An aspartate on a loop near the end of the target's chain is surrounded by side chains from both helices of our starting binder. The target is a DUF4258 domain-containing protein from a Chitinophagaceae bacterium, possibly just one domain of it, and the binder is a 72-residue miniprotein.

The target sequence: MSSPNNKPDDFNRSATHIIYSKHAHCRMDCRYINEEEVKEILTNGKVNKSKIETDNRGTTFPVEGITQGHHLRIVFAPKGDDAVEVVTCIDLDRDWPCHCN

The starting design: NQKKKLSAEISRYKRELYYDREDLRRLRRRLASMSSPTSPAAIATIAAIRNLIAFIEHTEQELLRAIAKFQQ

This is the structural model for those sequences.
Amino acid sequence: MSSPNNKPDDFNRSATHIIYSKHAHCRMDCRYINEEEVKEILTNGKVNKSKIETDNRGTTFPVEGITQGHHLRIVFAPKGDDAVEVVTCIDLDRDWPCHCN
Amino acid sequence: NQKKKLSAEISRYKRELYYDREDLRRLRRRLASMSSPTSPAAIATIAAIRNLIAFIEHTEQELLRAIAKFQQ
């Protein structure tokens, strides 16, 4: 019987390199999420374990928290030893239309 | 080298789609829970849903293009 504890539930929260795709930046801009908020969530947010996903290239970790009065979910994908990539950013309390290409 | 870049791109699109589809479900549930379909909150949620659907469709097209190139 495989153990639920084999599913990773943490990652390097001290990574010094945050990789933002053009897509991620666009989502941040239209939702008024700045890089300081992303860094705050990376360091101090709480992983939403029910939304962790694993594929053949690794695991994605949705991290949630409140920063600057906004309740955010930032989805991180670890990229090697000292970097994380931002997959997407969501404002959980506001529904902002985004026009990203 | 092109296949490596395409493989990473495909993975990125699939990850984005997973979380965007989850977000679309959340927005649809939020809209369904609203008592007034014409309130400013409902109008904002409808606009967010419309934009997210268009965004998902665009990402799906990019994913299909990347997969086709990878298989060449």

Nothing here is measured: the structures are computed, and each change in binding is a model's prediction. Every variant mutates the best binder so far, the incumbent, and is compared with it.

## Methionine at 44

Is the Ala44Met variant a better binder than the starting design? Yes, it is predicted to bind better. Ala44, on the second helix, only grazes that aspartate, the target's Asp95. Methionine reaches the target's Pro97, whose ring plausibly offers it a nonpolar resting place. This variant becomes the incumbent.

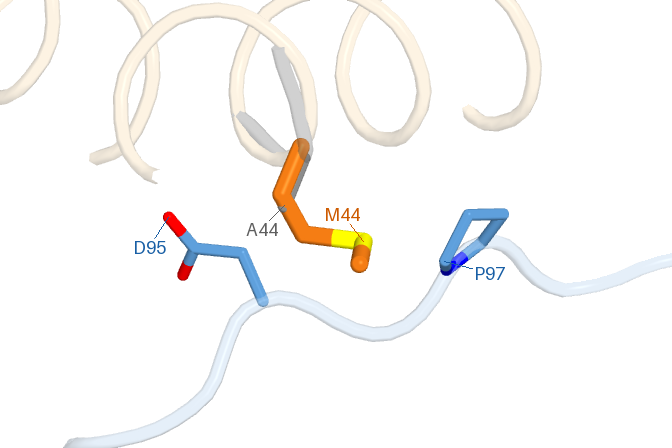
Ala44Met near the target's Asp95 and Pro97, with the old side chain gray, the new one orange and target residues blue. The close-ups each come from a single predicted structure, whose polar contacts are dashed; the description keeps to bonds found in a majority of the models.

## Positions 15 and 16

With Arg15Glu and Glu16Val, does the binder hold on as well as before? No, its predicted hold is weaker. On the first helix, Arg15 forms a salt bridge with the target's Asp55, and glutamate puts a negative charge beside that same acid. Val16 also gives up Glu16's packing against the target's His23. Charge repulsion is a likely culprit, though either mutation could contribute.

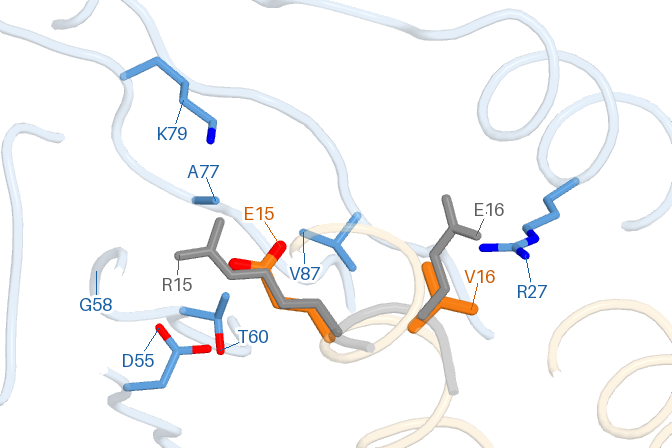
Arg15Glu and Glu16Val, with target residues including Asp55, Thr60 and Val87.

## A pair of isoleucines

Do Ala8Ile and Arg12Ile hurt binding? Yes, the model says they do. Ile8 rests against the target's Arg57, which alanine hardly reaches, while position 12 trades faint contact with the target's Ser21 and Glu85 for faint contact with Arg57. These small shifts don't explain the drop, and the incumbent stays.

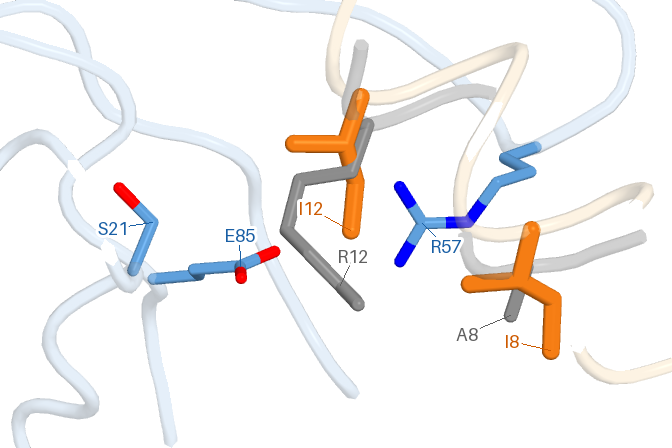
Arg12Ile and Ala8Ile near the target's Ser21, Arg57 and Glu85.

## Valine and tyrosine

Is a variant with Ser7Val and Arg15Tyr better than the incumbent? No, it is predicted to bind worse. Val7 touches the target's Arg57 but cannot hydrogen bond to it as serine does. Tyr15 lies against the target's Glu53, Asp55 and Thr60, and hydrogen bonds to Asp55 and the backbone of Gly58. These gains may not repay the loss of serine's bond and arginine's salt bridge.

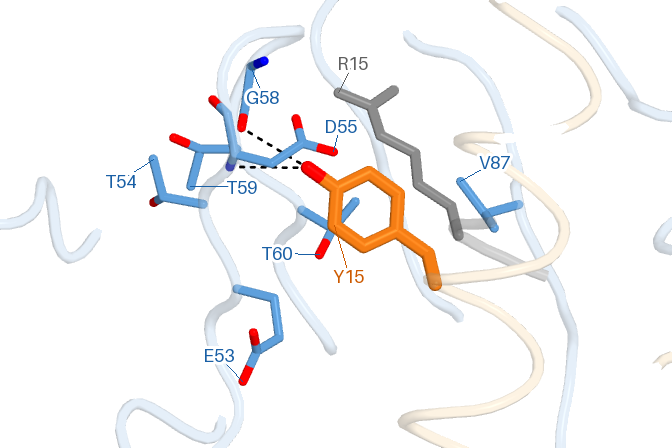
Arg15Tyr among target residues including Glu53, Asp55, Gly58 and Thr60.

## Along the first helix

Does the grip survive Tyr19Trp, Glu22Leu and Arg26Lys? No, predicted binding is far worse, and the model cannot place the binder reliably. In the incumbent, Tyr19 sits on the target's Thr60, Pro62 and Val75, hydrogen bonding to Thr60 and the backbone of Lys51. Glu22 forms a salt bridge with that lysine, and Arg26 leans on the target's Leu92. With all three changed together, none can be singled out.

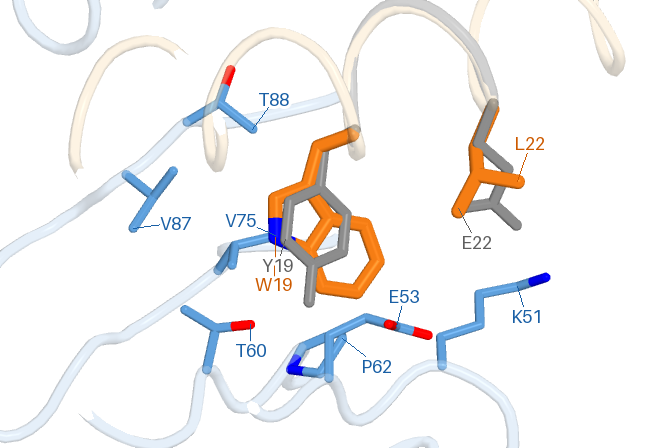
Tyr19Trp and Glu22Leu laid onto the earlier design's pose, near the target's Lys51, Thr60, Pro62 and Val75.

## Arginine at 18

Does Tyr18Arg hurt binding? Yes, according to the prediction. Tyrosine lies against the target's Glu53 and hydrogen bonds to it, while arginine keeps the contact and makes a salt bridge. Elsewhere, though, the binder's Asp23 loses a salt bridge to the target's Arg31, and Met44 slips off the target's Pro97. A rigid ring may seat the helix better than a flexible charged chain does.

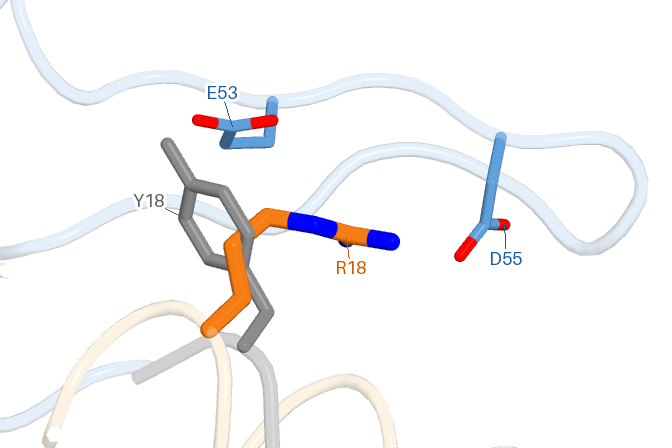
Tyr18Arg beside the target's Glu53 and Asp55.

## Tryptophan at 47

Does Ala47Trp make a better binder? No, the two are predicted to be about equal. Alanine on the second helix already touches the target's Pro97, and tryptophan finds no further partner. The extra bulk seems tolerated but unused, so Ala47 stays.

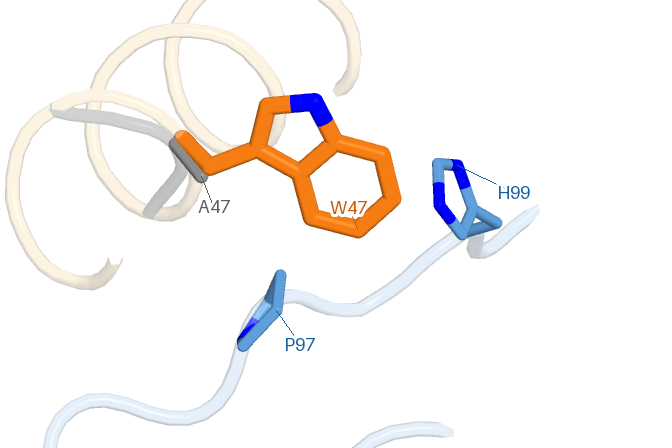
Ala47Trp beside the target's Pro97 and His99.

## Isoleucine at 16

Does the Glu16Ile variant hold on as well as the incumbent? Yes, and the model has it holding even better. Both side chains pack against the target's His23, but isoleucine presents a nonpolar surface to the ring, probably sparing the cost of partly burying a charge. The earlier valine misses His23, though it comes with another mutation. Ile16 is carried forward.

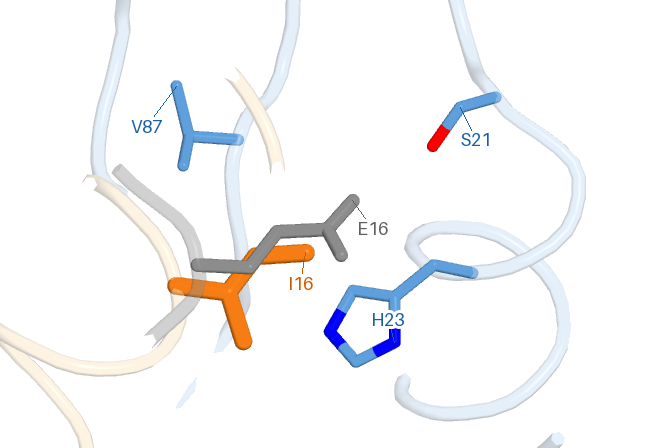
Glu16Ile near the target's Ser21, His23 and Val87.

## A mutation on each helix

Do Tyr18Phe and Phe55Met hurt binding? No, they are predicted to help, and both join the incumbent. Phe18 still rests on the target's Glu53 without the hydrogen bond, consistent with the ring mattering more than the hydroxyl. Met55 keeps phenylalanine's contacts with the target's Arg27 and Cys100, and exchanges His23 for Cys98. Its flexibility may suit this cysteine-bearing loop, but the credit belongs to the pair.

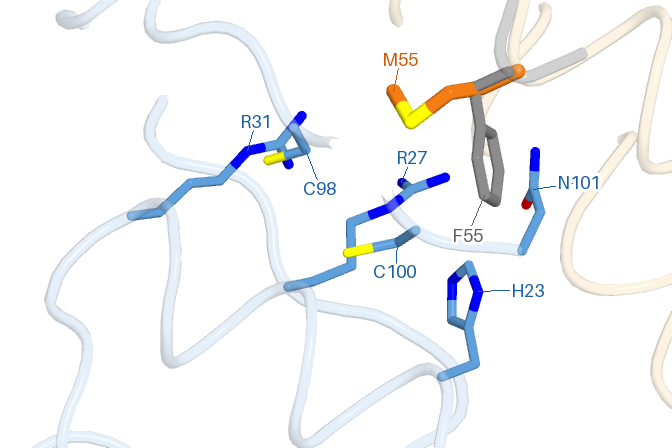
Phe55Met among target residues including His23, Arg27, Cys98 and Cys100.

## Positions 23 and 58

Is a variant with Asp23Met and His58Thr an improvement? No, predicted binding is about the same. Methionine packs on the target's Ile90 just as aspartate does, while the shorter threonine loses histidine's contact with the target's terminal Asn101. Either both mutations matter little or their effects cancel, and neither is kept.

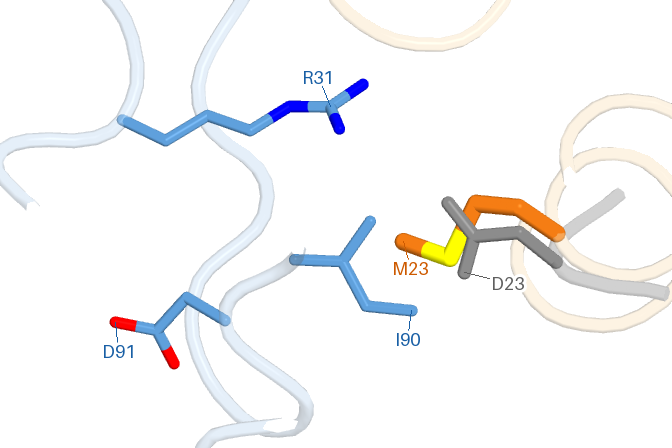
Asp23Met near the target's Arg31, Ile90 and Asp91.

## Serine and leucine

Does the binder hold on as well with Ala8Ser and Asp20Leu? No, its predicted hold is far weaker, and no dependable binding arrangement emerges. Ala8 only brushes the target's Arg57, whereas Asp20 forms a salt bridge with the target's Arg27. Leucine cannot answer that positive charge, which makes it the stronger suspect.

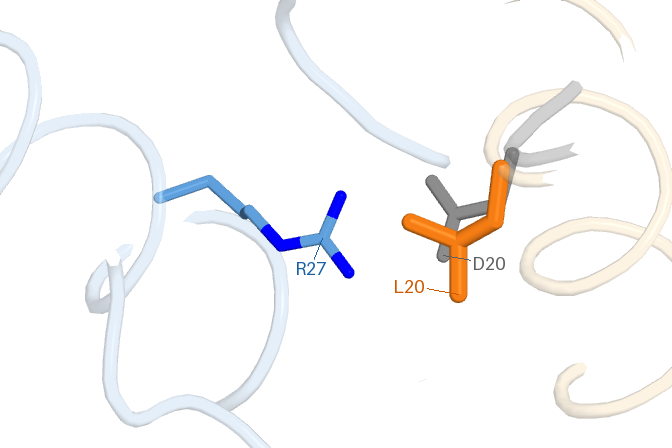
Asp20Leu laid onto the earlier design's pose, beside the target's Arg27.

## Positions 7 and 12

Do Ser7Asp and Arg12Thr hurt binding? No, the prediction is essentially unchanged. Asp7 turns a passing contact with the target's Arg57 into a salt bridge, while Thr12 loses arginine's slight touch on the target's Glu85. A charge pair at the edge of the site may be worth little when water competes for it. The incumbent stands.

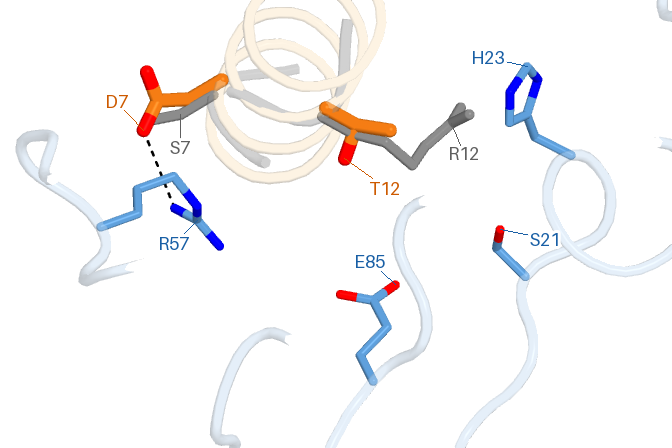
Ser7Asp and Arg12Thr near the target's Ser21, His23, Arg57 and Glu85.

## Tryptophan and alanine

Is the variant with Tyr19Trp and Glu57Ala better than the incumbent? Yes, it is predicted to bind better, and it takes over. Trp19 gives up tyrosine's hydrogen bonds but covers the target's Lys51, Pro62, Val75 and now Thr88. Elsewhere, the binder's Arg26 gains a salt bridge to the target's Asp95.

The binder's position 57 has no lasting contact before or after, so the broader ring is the likelier cause, though alanine could help by stabilizing the helix. Tryptophan can evidently fit here, which shifts suspicion for the earlier collapse toward Glu22Leu, Arg26Lys or the combination.

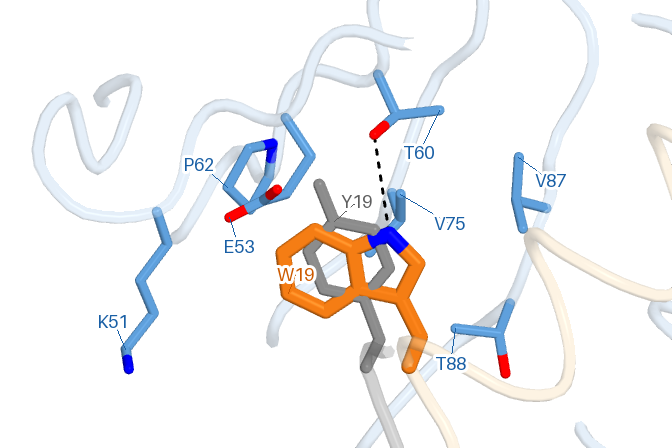
Tyr19Trp among target residues including Lys51, Pro62, Val75 and Thr88.

## Two glycines

Does the grip hold with Asp20Gly and Arg30Gly? No, predicted binding is far worse, with the binder's placement left uncertain. The mutations remove the side chain that pairs with the target's Arg27, along with Arg30's salt bridge to the target's Asp95 and hydrogen bond to the backbone of Leu92. Glycine also tends to loosen helices, so the fold itself may suffer.

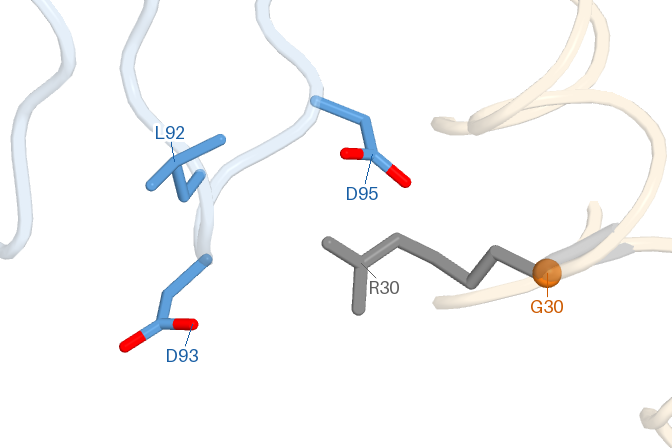
Arg30Gly laid onto the earlier design's pose, near the target's Leu92, Asp93 and Asp95.

## Positions 20 and 48

Do Asp20Ile and Ala48Asn hurt binding? Yes, badly in the prediction, which yields no trustworthy complex. Ala48 sits against the target's Asp95, where asparagine may be too large, and isoleucine cannot form a salt bridge with the target's Arg27. Every variant lacking Asp20 collapses this way, which points to that charge pair, although it is never removed on its own.

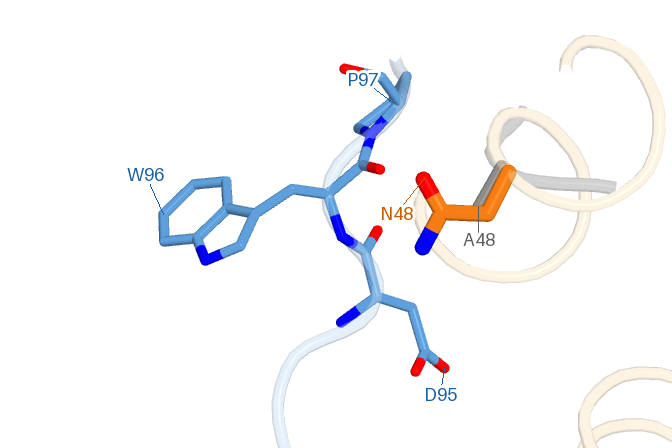
Ala48Asn laid onto the earlier design's pose, near the target's Asp95, Trp96 and Pro97.

## Positions 11, 15 and 44

Do Ser11Thr, Arg15His and Met44Arg make a better binder? Yes, predicted binding improves, and all three are kept. Thr11 adds a hydrogen bond to serine's contact with the target's Arg57, which the binder's Ser7 and Ile10 now engage too. His15 swaps the salt bridge to the target's Asp55 for a hydrogen bond, stays on Thr60 and reaches Val87.

Arg44 only skims the target's Asp95 and Pro97, so methionine's packing is dispensable in this setting. The gain plausibly comes from the first helix, but no variant separates the mutations.

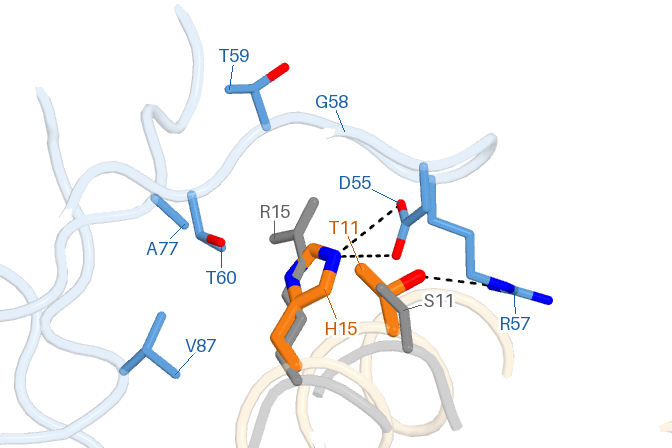
Arg15His and Ser11Thr near target residues including Asp55, Arg57, Thr60 and Val87.

## What the target wants

This last variant is the best overall, with a confidently modelled interface and far better predicted binding than the start.

Its sequence: NQKKKLSAEITRYKHILFWDREDLRRLRRRLASMSSPTSPAAIRTIAAIRNLIAMIAHTEQELLRAIAKFQQ

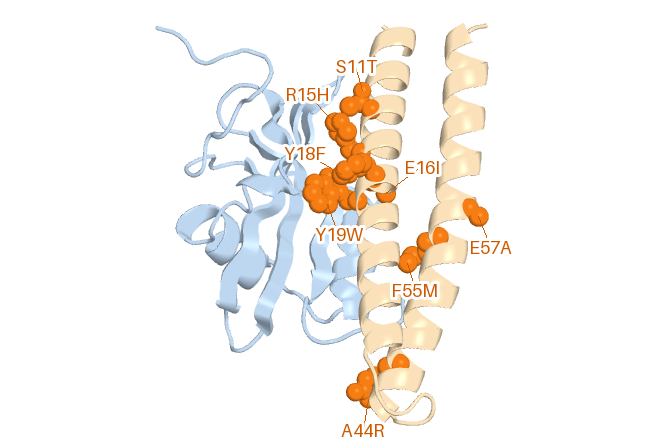
The final complex, with the target pale blue, the binder pale orange and side chains that differ from the start as orange spheres.

The predictions favor a first helix that combines packing with well-placed charges. For packing, they favor tryptophan at 19 over the target's Pro62 and Val75, an aromatic ring at 18 against Glu53, and isoleucine at 16 against His23. For charge, they favor keeping Asp20 opposite the target's Arg27 and, less certainly, Glu22 opposite Lys51 and Arg26 and Arg30 around Asp95.

The best design also offers compact hydrogen-bonding side chains at 11 and 15 to the target's Arg57 and Asp55. Its second helix follows the target's terminal loop, with small Ala48 against Asp95 and flexible Met55 against Cys98 and Cys100.

The predictions argue most strongly against variants that replace Asp20, and also against arginine at 18 and probably an acid at 15. Extra bulk at 47 brings no predicted gain, and a new salt bridge, as at 7 or 18, is no guarantee of one.